The target is a plasmid stabilization system protein from Spirochaetales. The site runs along two helices and a neighbouring strand, and mixes hydrophobic, polar and charged side chains.

Target sequence: MAYEVKLLKRSRIDIDEICQYKSQFYPGTVDRFLDKLEKELNSIADNPFICPEYYGNKKYHRLLVQDYLVFYRIFETAKTVRVYRILNGKRDIPAILS

The starting design was an 88-residue minibinder: EEEEEEDEDEDDAAAAAPGSVFTIADLSRRRNRWRRFFASALYRRIVARYARLARSEGGPSPDEYDRLLARFKREVYAAGRRFIAALQ

Structure prediction before any mutation:
């Protein structure tokens, strides 16, 4: 059965910041990012274990969407996935997630 | 003895507060809002103004082009932020 995906407030802020950043370039860049993000989140709703655990903190799994890493946790009993952060992969992730 | 195995349940309860989470469907609504911005008269006027400035300079130097592009990006950023906020 599919998992319910909940995007937590900080991940919504992350998404809004990414979209604001991309909005200043080509109009299609925002659309393509959100399209890919939606498709990949639907994939982990079907099977959240397809993405690897994050080495720096194994309670997180990480999903790559373009240049960004989506950090989420799996709650099997509740059949939910909680998305905590969506961060540029070039940032200092250990400092941000610690 | 360390007992940190259940902190995520408390985080979930706090994070489940009304207005604190959104779903995949909310992403679709965000996508449509951005499409509306880029189709708006507001965005088209910004593009037209900066296209006109680029022509009036007789083909800007690299430094002038960089300054125009930076101003354009800042203006689009601000306009997009206000437009999207007004739809929420």
């Amino acid at each position: 059965m599919a998992y319910e995906v909940k995007l937590l407030k900080r991940s919504r802020i992350d998404i809004d910041e990414i979209c604001q950043y991309k909005s200043q370039f080509y109009p299609g860049t925002v659309d393509r990012f959100l399209d890919k993000l939606e498709k990949e989140l639907n994939s982990i709703a079907d099977n959240p274990f397809i993405c690897p655990e994050y080495y720096g903190n194994k309670k997180y799994h990480r999903l790559l969407v373009q240049d960004y890493l989506v950090f989420y946790r799996i709650f099997e009993t509740a059949k939910t996935v909680r998305v905590y952060r969506i961060l540029n992969g070039k940032r200092d992730i250990p400092a941000i997630l610690s | 003895e360390e007992e940190e195995e259940e902190d995520e349940d408390e985080d979930d309860a706090a994070a489940a507060a009304p207005g604190s989470v959104f779903t995949i469907a909310d992403l679709s609504r965000r996508r449509n809002r951005w499409r509306r911005f880029f189709a708006s008269a507001l965005y088209r006027r910004i593009v037209a103004r900066y296209a006109r400035l680029a022509r009036s300079e007789g083909g800007p130097s690299p430094d002038e082009y960089d300054r125009l592009l930076a101003r354009f990006k800042r203006e689009v950023y601000a306009a997009g932020r206000r437009f999207i906020a007004a739809l929420q």

All structures and binding effects here are model predictions, not experimental findings. Each mutant was made from the incumbent, the best design so far, and compared with it.

## Mutant 1: positions 22, 38 and 73

Methionine in place of Phe22, tyrosine in place of Phe38 and leucine in place of Lys73 weakened predicted affinity. Met22 kept the backbone hydrogen bond to target Leu7 but no longer packed against it, Tyr38 lost target Ser23 and Val30, and Leu73 lost target Phe25. Any of these losses could have contributed.

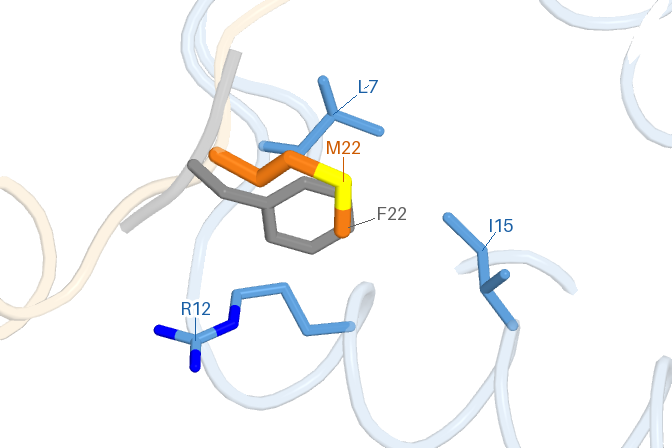
Methionine (orange) in place of Phe22 (gray), with target Leu7, Arg12 and Ile15 in blue. In every panel, a dashed line is a polar contact in that particular model; a bond that most other predictions lack is treated as absent in the text.

## Mutant 2: positions 31 and 73

Histidine in place of Arg31, with valine in place of Lys73, was predicted to leave binding about unchanged. Arg31, on the binder's second helix, had formed salt bridges with target Asp31 and Asp35. Histidine instead hydrogen-bonded to target Asp31 and Glu38, which may have compensated. Val73 kept target Gln24 but lost Phe25. The starting design remained the incumbent.

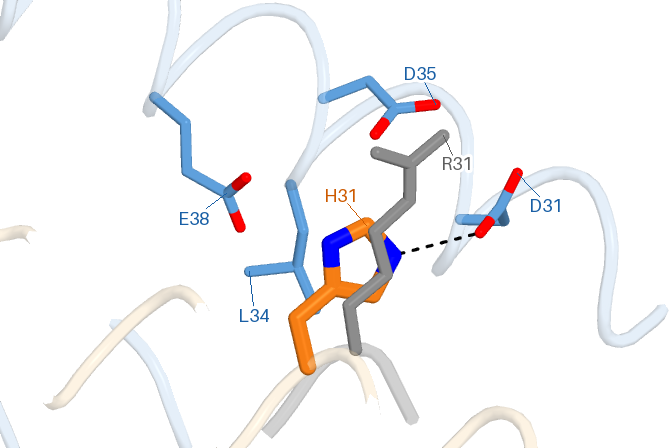
Histidine in place of Arg31, beside target Asp31, Leu34, Asp35 and Glu38.

## Mutant 3: position 31

The binder received leucine in place of Arg31, and the computed outcome was a decline. Leucine still lay against target Asp31, Leu34 and Asp35 but could not form salt bridges. Binder Arg35 picked up target Asp35, apparently without making up the loss.

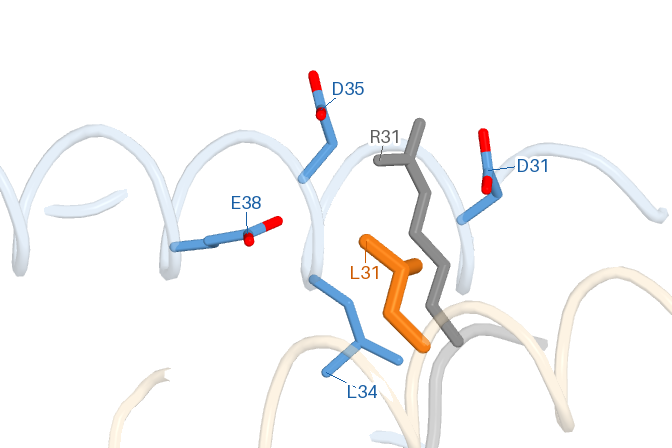
Leucine in place of Arg31, with target Asp31, Leu34, Asp35 and Glu38.

## Mutant 4: position 34

Leucine in place of Trp34 looked like a downgrade when modelled. From the second helix, the broad indole had spanned target Cys19, Gln20, Ser23 and Val30. Leucine reached only Val30, and binder Phe38 also lost packing, suggesting that size mattered here.

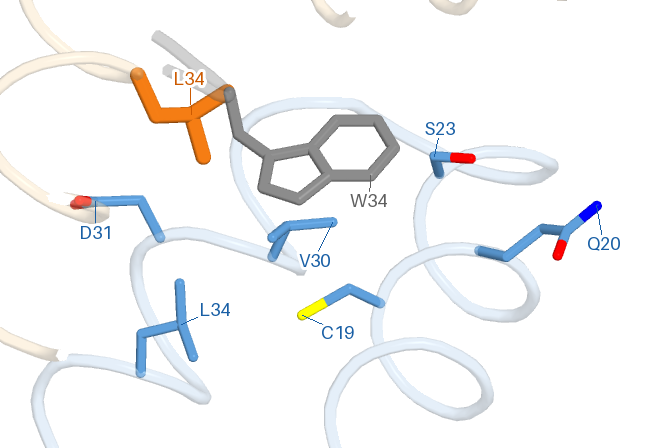
Leucine in place of Trp34, near target Cys19, Gln20, Ser23 and Val30.

## Mutant 5: position 34

The mutant with asparagine in place of Trp34 was expected to bind far worse. Asparagine only grazed target Val30, and binder Phe38 again lost packing. Being small and polar, it probably gave up even the hydrophobic contact that leucine had retained.

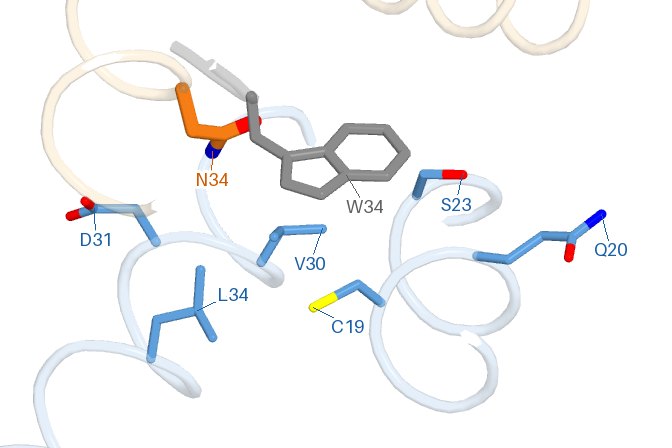
Asparagine in place of Trp34, near target Cys19, Gln20, Ser23 and Val30.

## Mutant 6: positions 30 and 43

Glutamate in place of Arg30 and glutamine in place of Tyr43 lowered predicted affinity. Arg30, on the second helix, had paired with target Asp16 while sitting near target Arg12. Glutamate paired with Arg12 but sat near Asp16, trading one repulsion for another. On the third helix, Gln43 lost target Pro27, so either mutation could have been responsible.

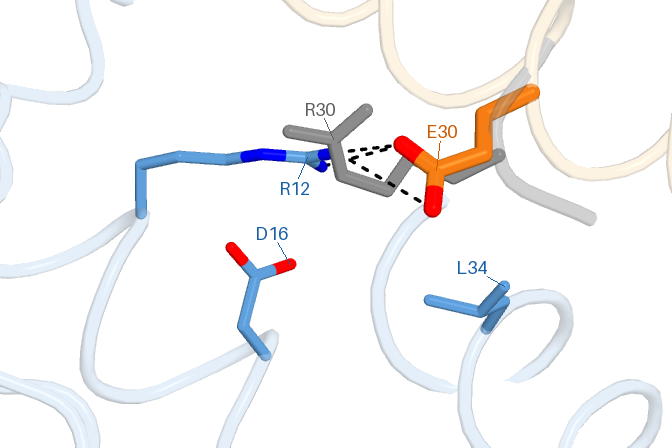
Glutamate in place of Arg30, with target Arg12, Asp16 and Leu34.

## Mutant 7: positions 10, 22 and 73

Leucine in place of Glu10, tryptophan in place of Phe22 and glutamine in place of Lys73 were predicted to strengthen binding. In the loop before the second helix, Trp22 kept phenylalanine's contacts and also reached target Ile15. Leu10 made no lasting contact, and Gln73 kept only target Gln24. The larger ring is a plausible cause, though it was never tested alone. This mutant became the incumbent.

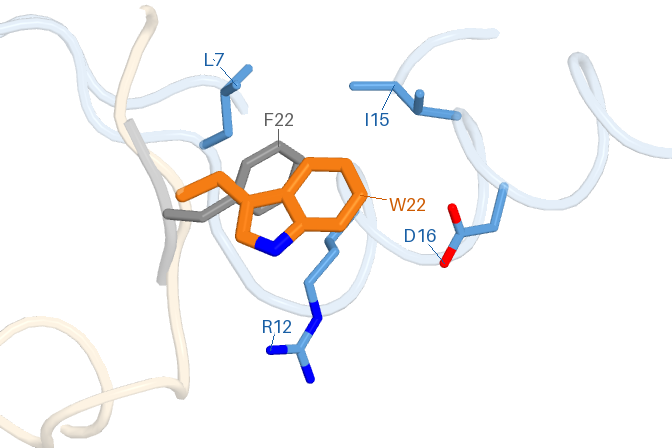
Tryptophan in place of Phe22, with target Leu7, Arg12, Ile15 and Asp16.

## Mutant 8: positions 1 and 31

With aspartate in place of Glu1 and glutamate in place of Arg31, the computed outcome was a steep decline. Position 1 had no stable contact either way. Glu31 put a negative charge beside target Asp31 and Asp35, probably turning attraction into repulsion, and binder Trp34 lost part of its packing.

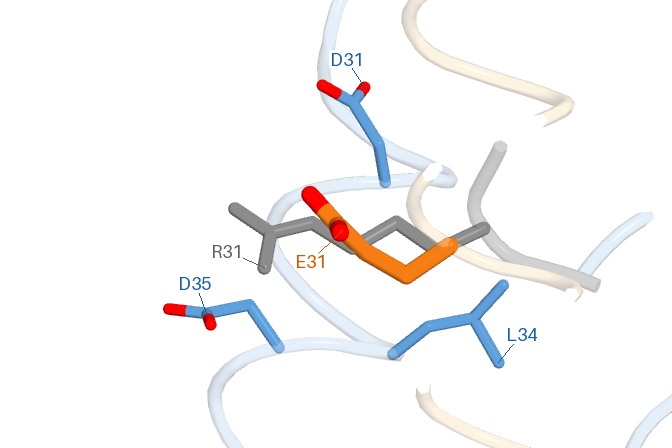
Glutamate in place of Arg31, beside target Asp31, Leu34 and Asp35.

## Mutant 9: position 77

Arginine in place of Tyr77 looked like an upgrade in the model and was carried forward. Both side chains lay against target Gln20 and Tyr21 from the binder's fourth helix, so the contacts did not explain the gain.

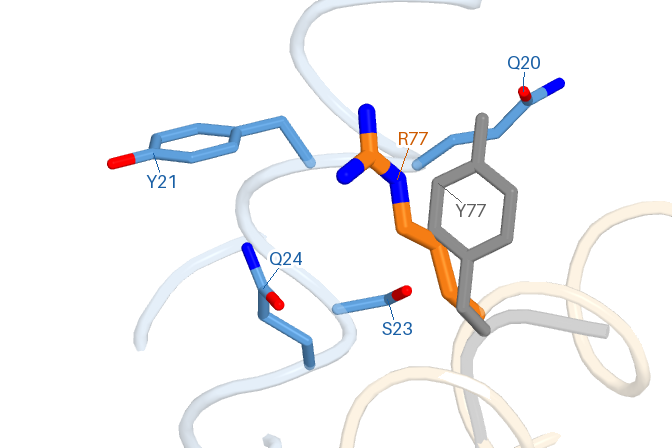
Arginine in place of Tyr77, with target Gln20, Tyr21, Ser23 and Gln24.

## Mutant 10: position 65

The mutant with leucine in place of Tyr65 was expected to bind about equally. Neither residue engaged the target steadily from this fourth-helix position. Binder Asp12 lost polar links to target Arg73 and Tyr84 at no evident cost, and the incumbent stayed.

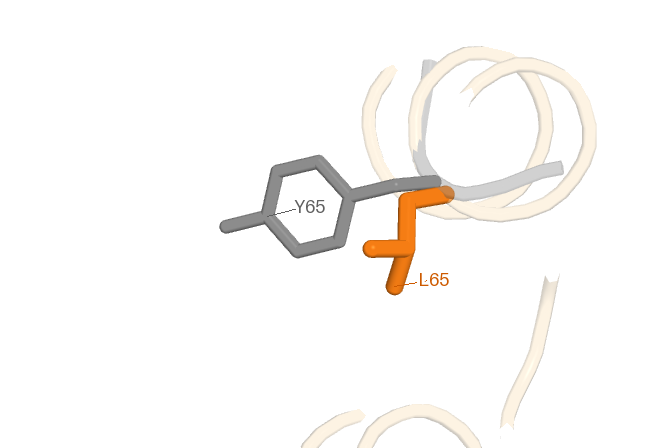
Leucine in place of Tyr65, with no target residue close enough to draw.

## Mutant 11: positions 30 and 35

Isoleucine in place of Arg30 and lysine in place of Arg35 left predicted affinity much as it was. Ile30 exchanged the salt bridge with target Asp16 for hydrophobic contact with target Leu34, perhaps an even trade. Lys35 preserved the salt bridge to target Asp31. Neither was kept.

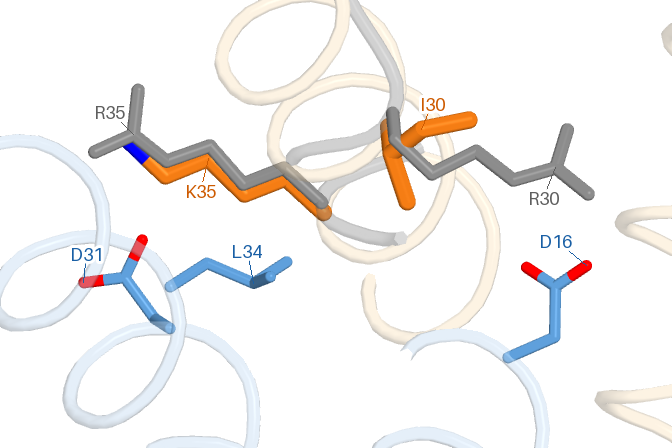
Isoleucine in place of Arg30 and lysine in place of Arg35, with target Asp16, Asp31 and Leu34.

## Mutant 12: positions 2, 23 and 31

Aspartate in place of Glu2, arginine in place of Thr23 and glutamate in place of Arg31 were predicted to weaken binding greatly. The mutant could not be placed reliably on the target, leaving its contacts unknown. In the incumbent, Glu2 had no regular partner, Thr23 brushed target Val5 and Leu7, and Arg31 paired with target Asp31, Asp35 and Glu38. Repulsion at position 31 was again a likely contributor.

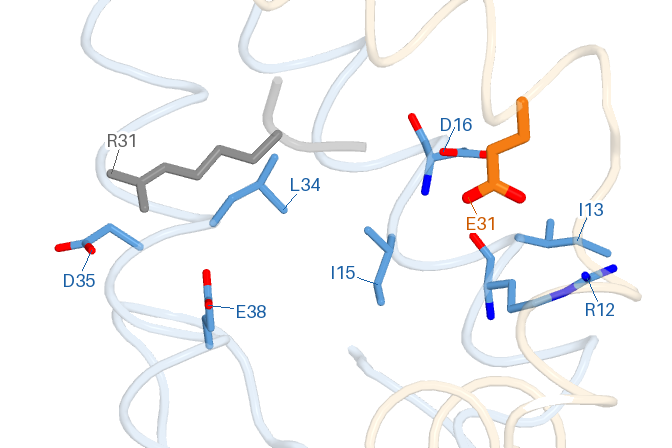
Glutamate in place of Arg31, with the mutant laid onto the earlier pose near target Asp31, Leu34, Asp35 and Glu38's helix segment, of which Leu34, Asp35 and Glu38 are drawn.

## Mutant 13: positions 31 and 38

The binder received isoleucine in place of Arg31 and leucine in place of Phe38, and computed binding fell sharply. Ile31 touched target Leu34 and Glu38 but made no salt bridges. Leu38 kept target Pro27 while losing Ser23 and Val30, and binder Trp34 lost contacts too. The losses of charge pairing and aromatic packing may have added up.

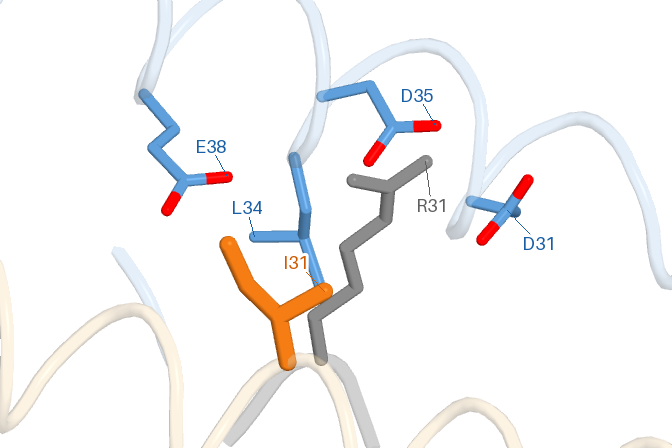
Isoleucine in place of Arg31, with target Asp31, Leu34, Asp35 and Glu38.

## Mutant 14: positions 21 and 30

Proline in place of Val21, with leucine in place of Arg30, looked like an upgrade when modelled. Position 21 shifted from target Leu7 and Leu8 to Lys6, while Leu30 gave up target Asp16 to rest on Leu34. Proline may have stiffened the loop, or leucine may have fitted better than isoleucine had, but the effects were not separated. Both entered the incumbent, even though binder Trp22 lost target Ile15.

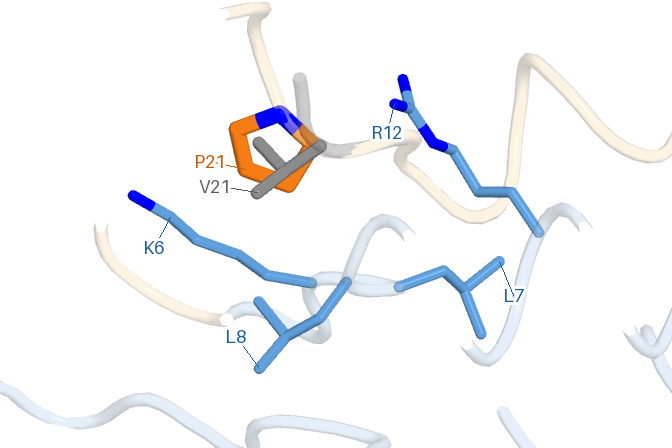
Proline in place of Val21, with target Lys6, Leu7, Leu8 and Arg12.

## Mutant 15: position 20

The mutant with glycine in place of Ser20 was expected to bind about as well. This loop residue hydrogen-bonded to target Arg12 through its backbone, which glycine also did. Serine stayed.

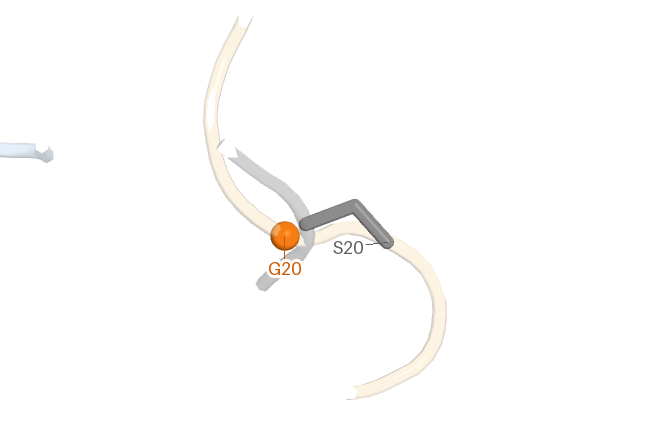
Glycine in place of Ser20, with no target residue drawn.

## Mutant 16: positions 9, 18 and 78

Glutamate in place of Asp9, arginine in place of Pro18 and glutamate in place of Ala78 left predicted affinity essentially unchanged. None of these positions had held a steady contact, and afterwards only Arg18 brushed the target, at Lys9. None was carried forward.

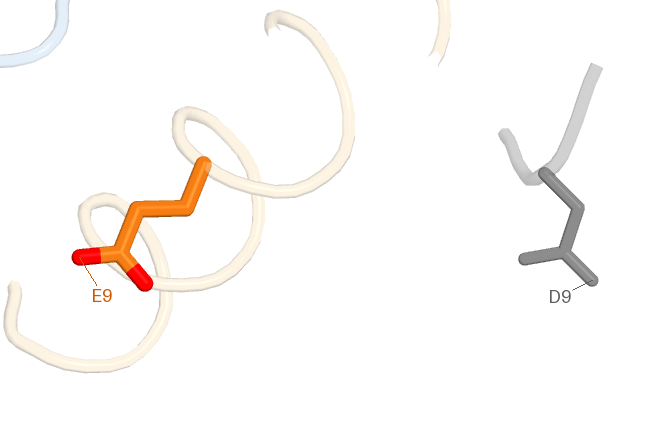
Glutamate in place of Asp9, with the old binder laid onto the new pose and no target residue close enough to draw.

## Mutant 17: position 18

Arginine in place of Pro18, on its own, was predicted to make little difference. It again only skimmed target Lys9, consistent with a loop position at the edge of the interface. The incumbent stood.

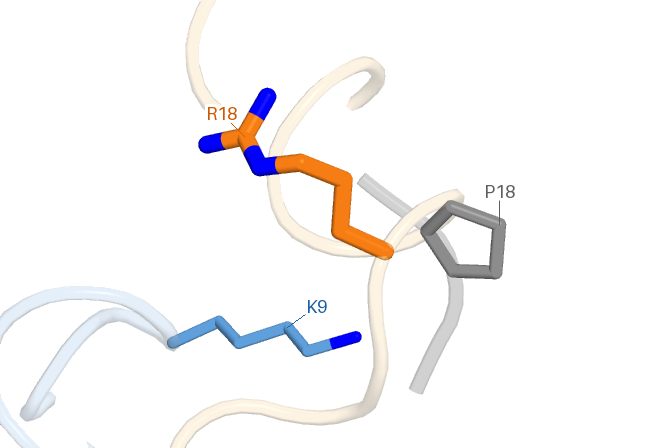
Arginine in place of Pro18, near target Lys9.

## Mutant 18: positions 14 and 59

With serine in place of Ala14 and aspartate in place of Gly59, the computed outcome was no appreciable change. Ser14, on the first helix, grazed target Lys9, which binder Ala17 now also contacted. Loop position 59 still had no stable partner. These peripheral mutations were not kept.

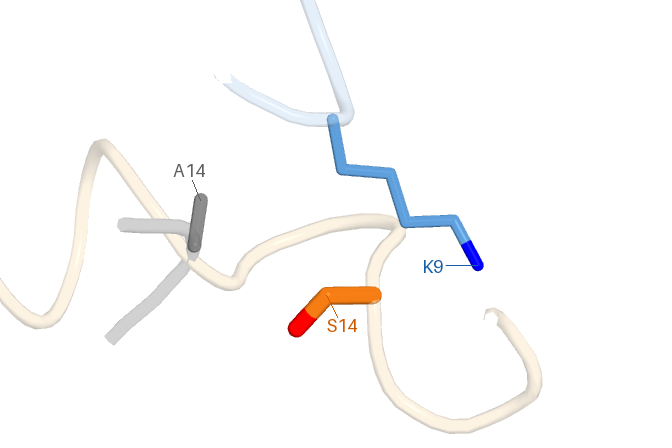
Serine in place of Ala14 near target Lys9, with the old binder laid onto the new pose.

## Mutant 19: positions 28, 73 and 77

Arginine in place of Ser28, histidine in place of Gln73 and leucine in place of Arg77 looked like a downgrade in the model. Arg28 replaced a hydrogen bond to target Glu38 with a salt bridge, and His73 added a hydrogen bond to target Gln24, but Leu77 lost target Tyr21. Losing Arg77 may have outweighed the new polar contacts, although no mutation was isolated.

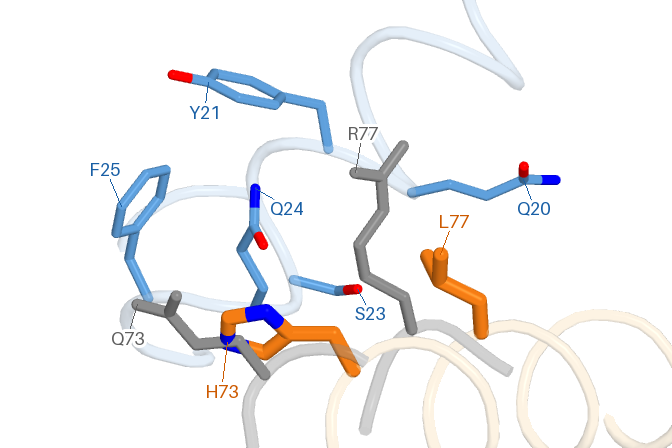
Leucine in place of Arg77 and histidine in place of Gln73, with target Gln20, Tyr21, Gln24 and Phe25.

## The final design

Mutant 14 was the overall best, and was predicted to bind far better than the start. It carried Leu10, Pro21, Trp22, Leu30, Gln73 and Arg77.

Final sequence: EEEEEEDEDLDDAAAAAPGSPWTIADLSRLRNRWRRFFASALYRRIVARYARLARSEGGPSPDEYDRLLARFQREVRAAGRRFIAALQ

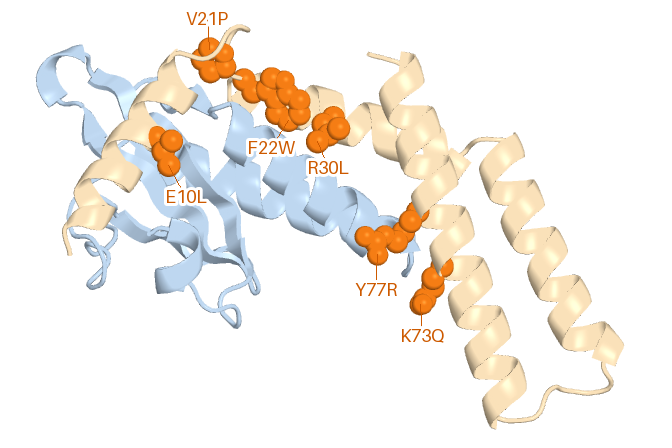
The final complex, with the target pale blue, the binder pale orange and side chains that differ from the start as orange spheres.

## What the target wants

The predictions favored an interface built around the binder's second helix. Trp34 supplied a large aromatic face against target Cys19, Gln20, Ser23 and Val30. Phe38 extended that patch, though it was only changed alongside other mutations. Target Asp31 and Asp35 were best served by Arg31, supported by a positive residue at binder position 35; a hydrogen-bonding histidine at 31 appeared tolerable. Binder Ile24 and Leu27 provided hydrophobic packing but were never varied.

The models also favored Arg77 on its own and, within combined mutations, Leu30, Pro21 and Trp22, the last with its backbone bonded to target Leu7. They disfavored smaller side chains at binder position 34, especially a polar one, and aliphatic or, above all, acidic residues at position 31. Mutations confined to the periphery made little predicted difference.